Notes on a minibinder against a Methanocorpusculaceae thioesterase

Target, a thioesterase from Methanocorpusculaceae: MQLKTVIRVDWDDLDAYGHVNNLIILRYVQTSRIHLCEEVGLMKGSTRPAHAPILAATSCRYCKPLYYPGTVTVDSVVTEVKNTSFLISHSIYDSDANLIATAEDVLVYFDYESECKTPIPDDLRERLLRFCSTETK

Starting minibinder: GFKLKIEKIAENEYRVEVKDEDTGKTYIVYVFRNPVLPSYVMAILETLNEEEPQVHEVMAPIKISDKLDKEIVIKAVKYALEKHGEDPSNIIVE

The two are predicted to dock like this:
């Protein structure tokens, strides 16, 4: 299943040239990442649980400028669930459905008390796998 | 090799200009203490002169107990360059 997150472009997001700043596009990716984590029960409000995801890496490739006014749609899928980590792929679209950017996340399941990565529990793994694909082979 | 120009911009934050002298590719790398896990180091690498710009944000596998110093900054920059697909075995610091 694909997660869809819609975000309004704010006037304050623009740089001096009238484009959405590339670092702001990373914030749109972050919004979708948090949304997916909430959907699978990894995050709940502002309280940090003893086990939570750590963003070990994110990369973003920028394809086209994004302009004001408008909305951004971030489509996100889990591409892989490993022993202690999982990967999310994001596609970022403007209001005309043009691909603006792509992003890839590596998230690590992390025990904040011991400050180390820990295996993803089976029930969480199942919830993450629901976001991998709409086609089962 | 890679030529680095390191600037401390805050107590726990550095800005590094990176030039690949073999290819002419250039990057900016920000290195800072992770605000959530302060024993860990973050690096954000931005490409400067590529047709399709890229950004990589990584948590480097480097633990710090006291200060974010230039030695740690260089290690984090190397890690970020490796994640972008470079081989940073030869580094010169200005």
């Amino acid at each position: 299943m694909q997660l869809k997150t819609v975000i309004r472009v704010d006037w304050d997001d623009l740089d001096a040239y009238g484009h959405v700043n590339n670092l702001i596009i990373l914030r749109y990716v972050q919004t979708s990442r948090i949304h997916l984590c909430e959907e699978v029960g990894l995050m709940k409000g502002s309280t940090r649980p003893a086990h939570a995801p750590i963003l070990a890496a994110t990369s973003c490739r920028y394809c086209k400028p994004l302009y004001y006014p408008g909305t951004v749609t971030v489509d996100s899928v889990v591409t892989e669930v490993k022993n202690t980590s999982f990967l999310i792929s994001h596609s970022i679209y403007d209001s005309d459905a043009n691909l603006i950017a792509t992003a890839e996340d590596v998230l690590v399941y992390f025990d904040y008390e011991s400050e180390c990565k820990t295996p993803i529990p089976d029930d969480l793994r199942e919830r993450l796998l629901r976001f991998c694909s709409t086609e089962t082979k | 090799g890679f030529k680095l120009k390191i600037e401390k911009i805050a107590e726990n934050e550095y800005r590094v200009e990176v030039k690949d002298e073999d290819t002419g590719k250039t990057y900016i790398v920000y290195v800072f203490r992770n605000p959530v896990l302060p024993s860990y180091v973050m690096a954000i690498l931005e490409t400067l002169n590529e047709e399709e710009p890229q950004v990589h944000e990584v948590m480097a596998p480097i633990k710090i107990s006291d200060k974010l110093d230039k030695e740690i900054v260089i290690k984090a920059v190397k890690y970020a360059l490796e994640k972008h697909g470079e081989d940073p075995s030869n580094i010169i610091v200005e």

All structures here, and all gains, losses and neutral effects, were computed rather than measured.

Round 1 made the replacement Q54M in strand 5 of the binder. The variant behaved as an improved binder in the prediction. Both glutamine and methionine lay against target R61, while elsewhere binder V36 lost its packing against target Y112. Methionine may have been a better match for the hydrocarbon stem of the arginine. Q54M was kept, and this design became the parent, the best so far and the base for further replacements.

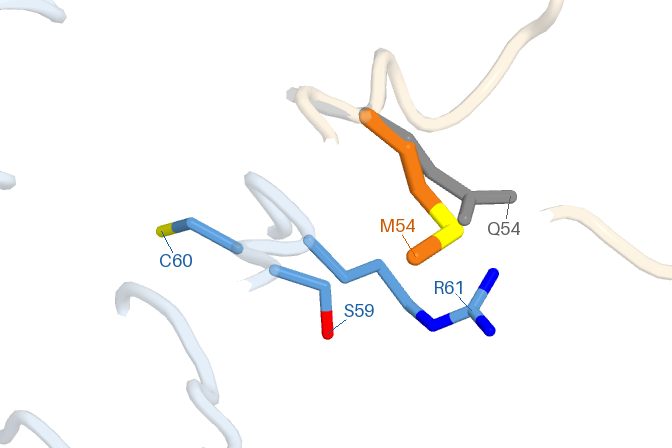
Q54M with target S59, C60 and R61, showing the old side chain in gray, the new one in orange and target residues in blue. Dashes in these pictures mark polar contacts in a single prediction; the description keeps to bonds found in a majority of the models.

Round 2 tried E57M, farther along the same strand. Predicted binding to the target was steady. Methionine preserved the backbone hydrogen bond with target T58 and also packed against that residue, while binder M59 stopped packing against target A56. The two changes may have offset each other. The parent kept E57.

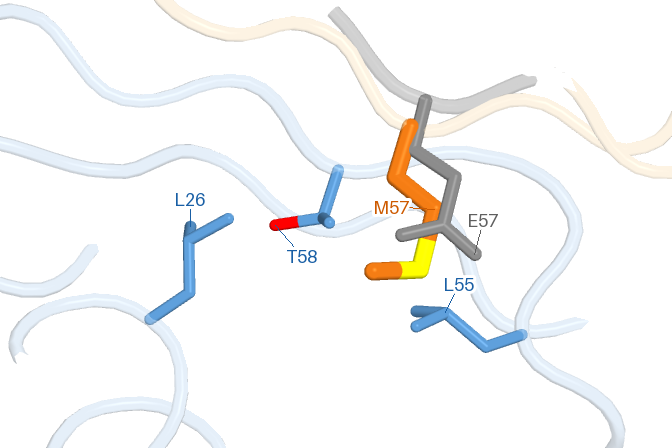
E57M with target L26, L55 and T58.

Round 3 placed V36Q in a binder loop, where it favored binding in the model. Valine had only grazed target R48 and Y112, whereas residue 36 now hydrogen-bonded through its backbone to R48. Binder V55 also gained contact with target L23. Since the new bond used the backbone, the benefit may have come from how the loop settled more than from the glutamine amide itself. V36Q joined Q54M in the parent.

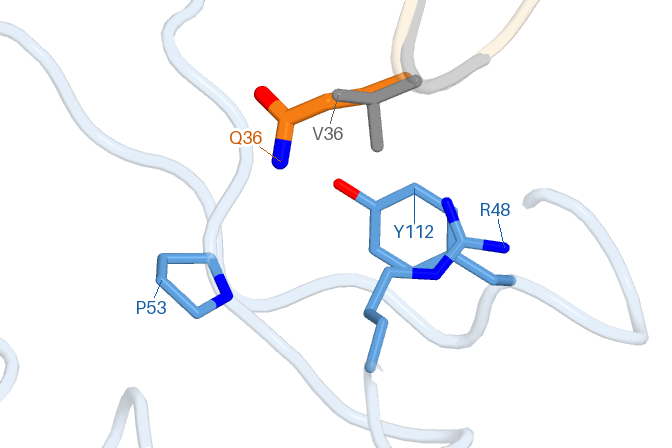
V36Q with target R48, P53 and Y112, the old binder superimposed on the new pose.

Round 4 repeated E57M on the updated parent. The binder bearing it was predicted to engage the target about as tightly as the parent did. Here glutamate rested against target L55 and T58. Methionine retained the T58 packing and backbone bond but not the L55 contact. Neither that contact nor the negative charge appeared essential with another long side chain in place. The replacement was not kept.

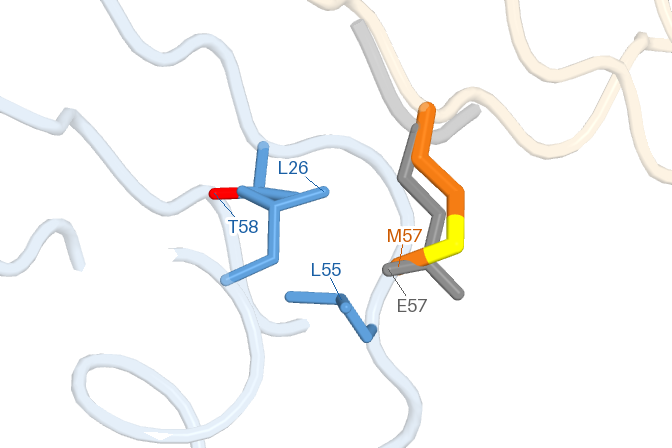
E57M on the updated parent, with target L26, L55 and T58.

Round 5 introduced V55Y in strand 5. Carrying it, the binder was expected to attach less firmly. Valine had nestled against target L23, L26 and Y62, its backbone hydrogen-bonded to that of target C60. Tyrosine kept all but the L23 contact, and the salt bridge from binder K63 to target E115 disappeared. The large ring may have been hard to accommodate without shifting the binder. The parent was unchanged.

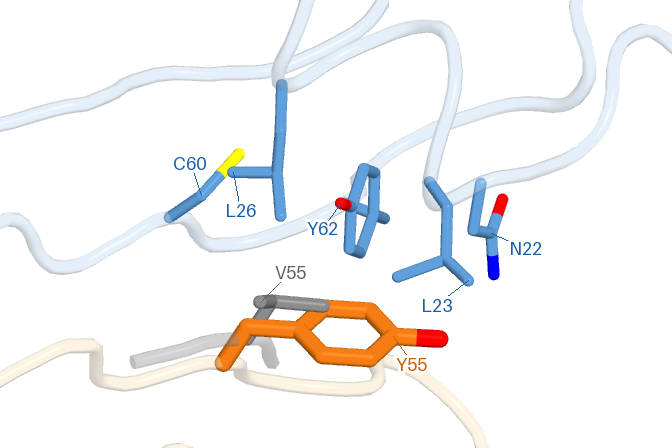
V55Y with target N22, L23, L26, C60 and Y62.

Round 6 tested L37R, next to Q36 in the binder loop. The computed binding call was a loss. Leucine had lain against target I54, F110, Y112 and E115, a largely hydrophobic patch. Arginine stayed against F110 and Y112 and added a hydrogen bond to Y112, but no longer packed with I54 or E115. Binder S39 also lost its hydrogen bond to target E115. The new polar bond apparently did not make up for the fit of leucine, which was retained.

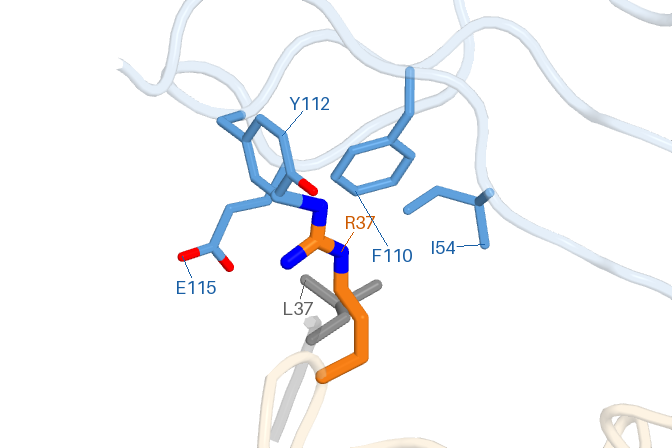
L37R with target I54, F110, Y112 and E115.

Round 7 tried L37Q, and the variant behaved as a compromised binder in the model. Glutamine reached target I54 and Y112 but gave up the packing with F110 and E115, and the bond from binder S39 to target E115 was again absent. Because glutamine is neutral, charge alone was unlikely to explain the results at this position. The patch seemed to prefer a nonpolar partner, and L37 stayed.

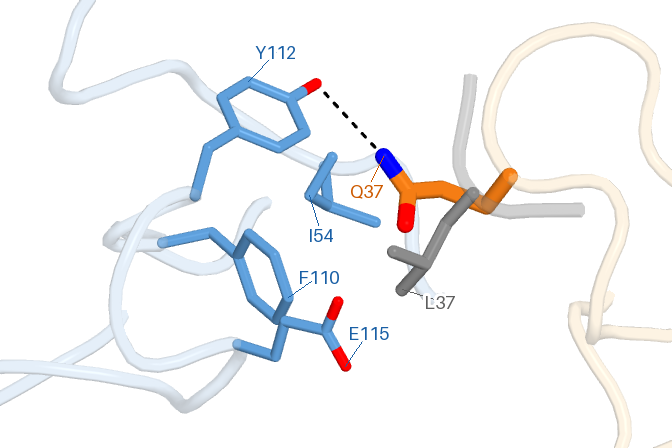
L37Q with target I54, F110, Y112 and E115.

In round 8 the replacement was L37P, and predicted binding was lower. Proline only brushed target Y112 and E115. Binder P38 picked up contact with target F110, and binder E52 with target C63. However, binder S39 lost its bond to target E115, binder E52 its salt bridge to target R61, and binder V55 its contact with target L23. Proline is nonpolar but short and constrains the backbone, so reach and shape probably mattered here too. It was discarded.

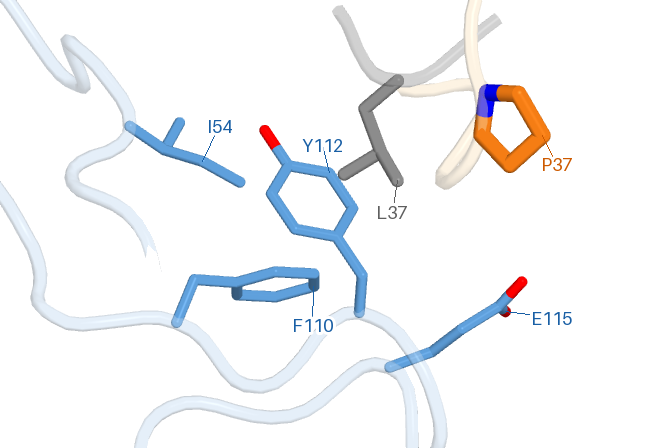
L37P with target I54, F110, Y112 and E115.

Round 9 put K67G in another binder loop, where it had a neutral influence on predicted binding. Neither lysine nor glycine made lasting contact with the target, consistent with a position outside the interface. The parent kept K67.

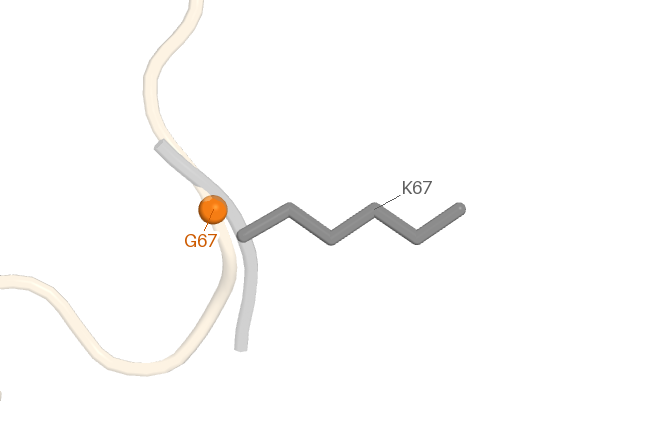
K67G, with no target residue near enough to be drawn.

Round 10 returned to strand 5 with V55A. The binder bearing it was predicted to engage the target more tightly than the parent did. Alanine still touched target L26 and Y62 and kept the backbone bond to target C60, while losing valine's contact with target L23. No new contact explained the gain. Tyrosine had also lost L23, with the opposite outcome, so size was the likelier factor: a methyl group may have let the strand sit more comfortably against the target. V55A was carried forward with Q54M and V36Q.

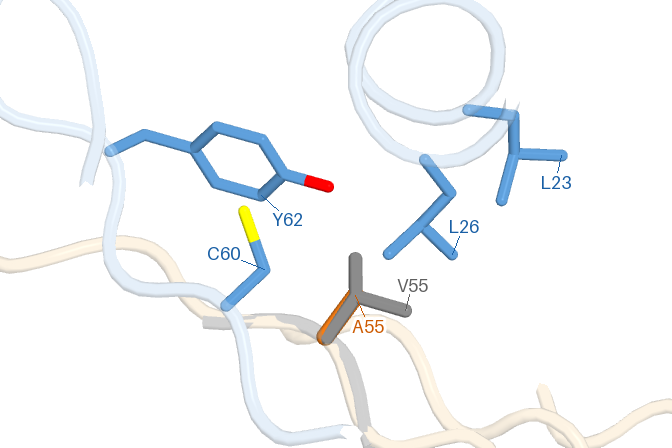
V55A with target L23, L26, C60 and Y62.

Round 11 made E57D. With this replacement, the binder was expected to attach far less firmly. Aspartate, with the same charge but one methylene fewer, kept the backbone bond to target T58 and lost the packing against target L55. Methionine had done without L55 at no evident cost, so that loss did not explain so large a drop. Holding a charge closer to the paired backbones may have been unfavorable. E57 stayed.

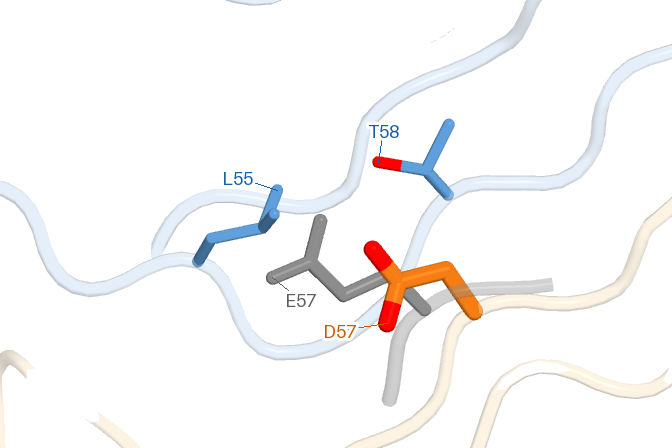
E57D with target L55 and T58.

Round 12 examined the loop replacement Y40N. The modelled call on binding was a loss. Tyrosine had made only glancing contact with target E115, and asparagine had no persistent target contact. The salt bridge between binder K63 and target E115 also went. The ring may have supported nearby binder residues, an indirect role that its own contacts could not establish. The parent kept Y40.

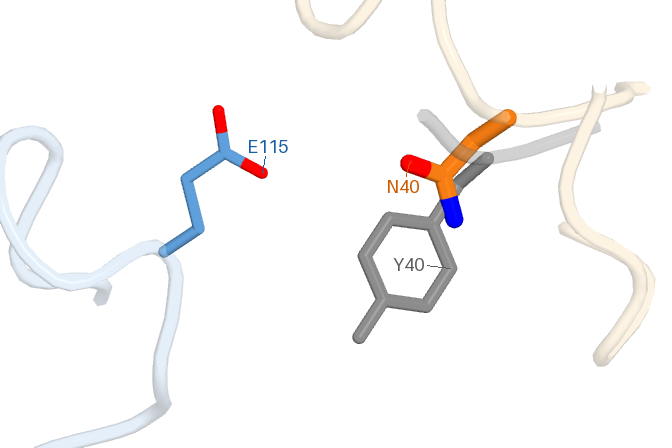
Y40N with target E115.

Round 13 tried P53K, just ahead of binder strand 5. In the prediction, the variant behaved as a binder roughly equivalent to the parent. Lysine, like proline, lay against target Y62 and formed a backbone hydrogen bond with it. That such different residues served alike suggested that the main chain did much of the work here. The replacement was not adopted.

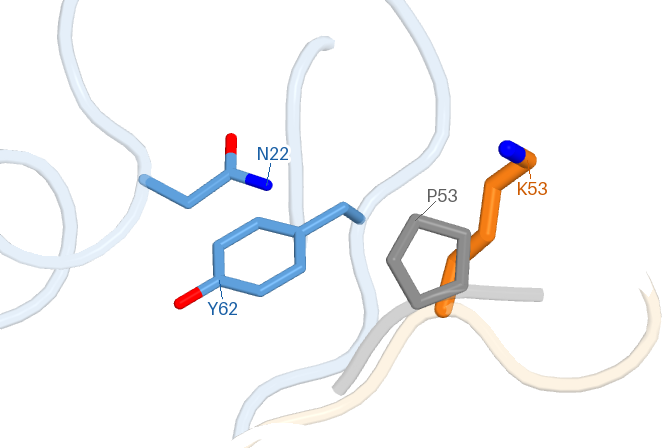
P53K with target N22 and Y62.

For E57N, in round 14, computed binding was lower. Asparagine maintained the backbone bond to target T58 but lacked glutamate's packing against target L55. It is about the size of aspartate and uncharged, so its milder penalty fitted the idea that a short side chain was costly here and a short charged one more so. The parent was unchanged.

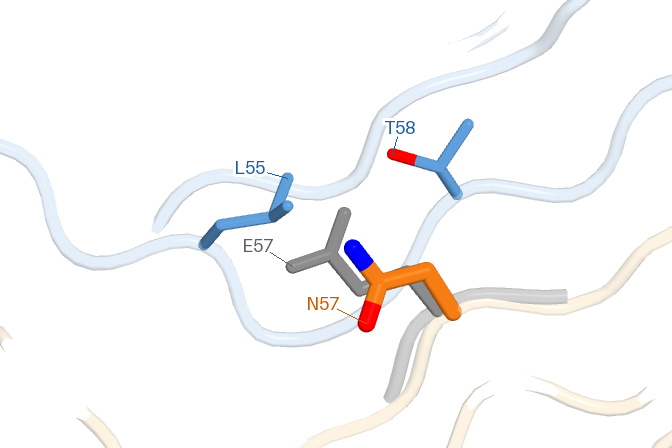
E57N with target L55 and T58.

Round 15 placed M42K in binder strand 4, where it disfavored binding in the model. Both side chains only skimmed target L55. Binder Q36 gained a hydrogen bond to the backbone of L55, while binder H56 lost its bond to target S59. The contacts gave no clear cause, though a charge near a hydrophobic leucine may have been poorly tolerated. M42 was retained.

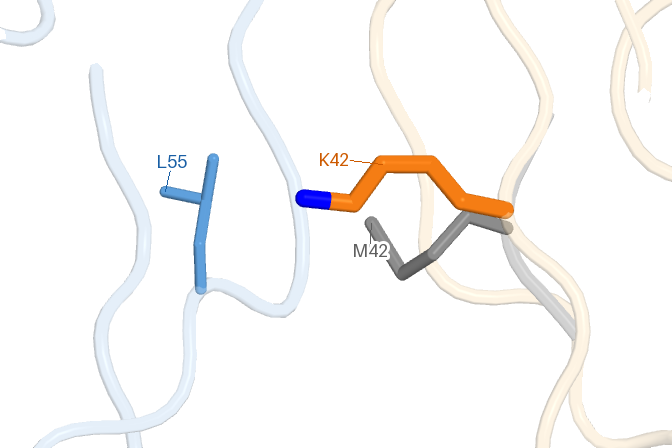
M42K with target L55.

Round 16 tested E57A. This binder was predicted to engage the target less tightly than the parent. Once more the backbone bond to target T58 survived and the packing against target L55 did not. With alanine, asparagine and aspartate all worse and methionine level, length seemed to matter more at this position than glutamate's charge. The parent kept E57.

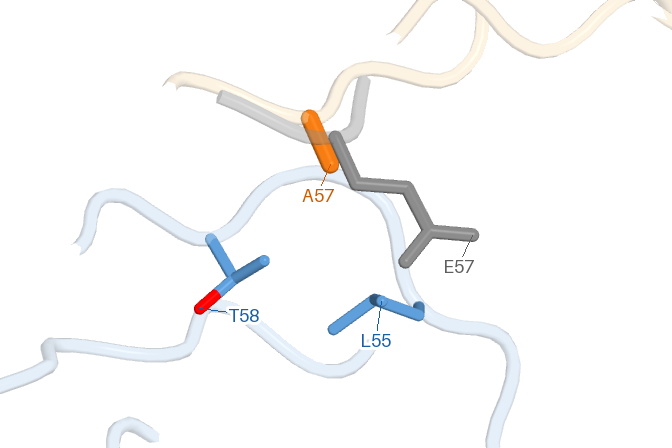
E57A with target L55 and T58.

Round 17 changed the neighboring strand residue with H56N. Carrying it, the binder was expected to hold the target less firmly. Histidine had both hydrogen-bonded to and packed against target S59, and asparagine supplied only the bond. Binder V58 lost contact with target A57, although binder I44 gained contact with target L26. The surface of the ring probably contributed something a small amide could not, and H56 stayed.

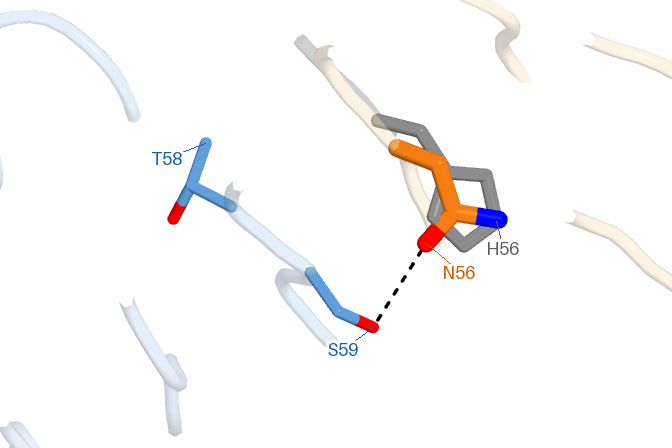
H56N with target T58 and S59.

Round 18 made K83R in binder helix 1. The predicted binding call was essentially no change. Lysine had no stable target contact, whereas arginine reached target S59 with a hydrogen bond. Such a bond can bring little net benefit when it merely replaces bonds to water, which may have happened here. It was not carried forward.

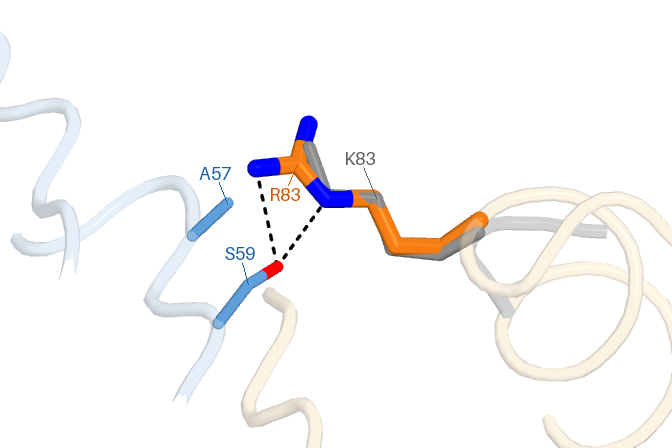
K83R with target A57 and S59.

Round 19 tried the loop replacement S39T. The modelled variant behaved as a binder on a par with the parent. Serine had hydrogen-bonded to target E115, and threonine made only faint contact with it. The bond therefore seemed dispensable, which suggested that its loss was not the main cost of the L37 replacements. The parent kept S39.

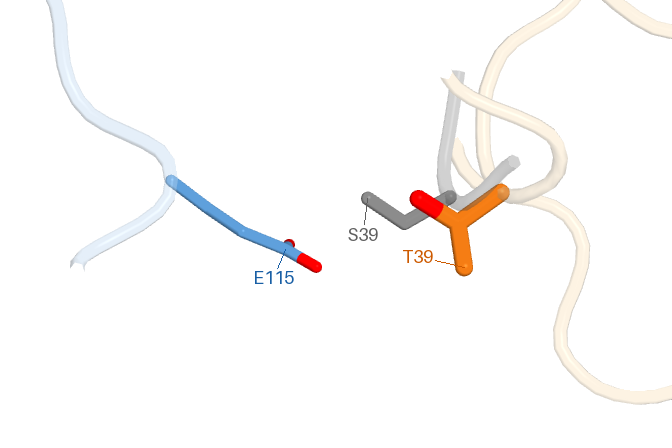
S39T with target E115.

The best design overall carried V36Q, Q54M and V55A. It was predicted to bind far better than the starting design, and its interface was modelled with confidence.

Final sequence: GFKLKIEKIAENEYRVEVKDEDTGKTYIVYVFRNPQLPSYVMAILETLNEEEPMAHEVMAPIKISDKLDKEIVIKAVKYALEKHGEDPSNIIVE

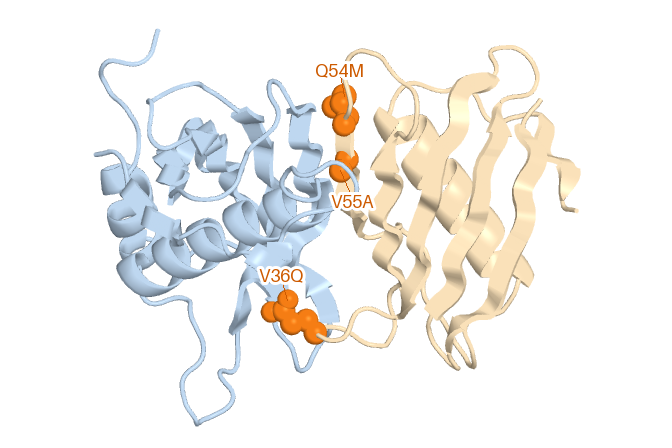
The whole final complex, with the target in pale blue, the binder in pale orange and the side chains changed by V36Q, Q54M and V55A as orange spheres.

Taken together, the predictions favored a binder strand paired with the target's own, through backbone hydrogen bonds from binder positions 53, 55, 57 and 59 to target Y62, C60, T58 and A56, respectively. Along it they favored methionine at 54 against target R61, which also formed a salt bridge with binder E52. Position 55 did best with a small side chain facing target L26 and Y62, position 56 with histidine against target S59, and position 57 with a long side chain, either glutamate or methionine.

In the binder loop, they favored leucine at 37 on target I54, F110 and Y112, and glutamine at 36, which in the final model lay against I54 and hydrogen-bonded to Y112. Binder positions 39, 53, 67 and 83 tolerated the replacements tried without benefit. The predictions argued against a bulky ring at 55, polar residues or proline at 37, asparagine at 40 or 56, lysine at 42, and short side chains at 57, above all aspartate.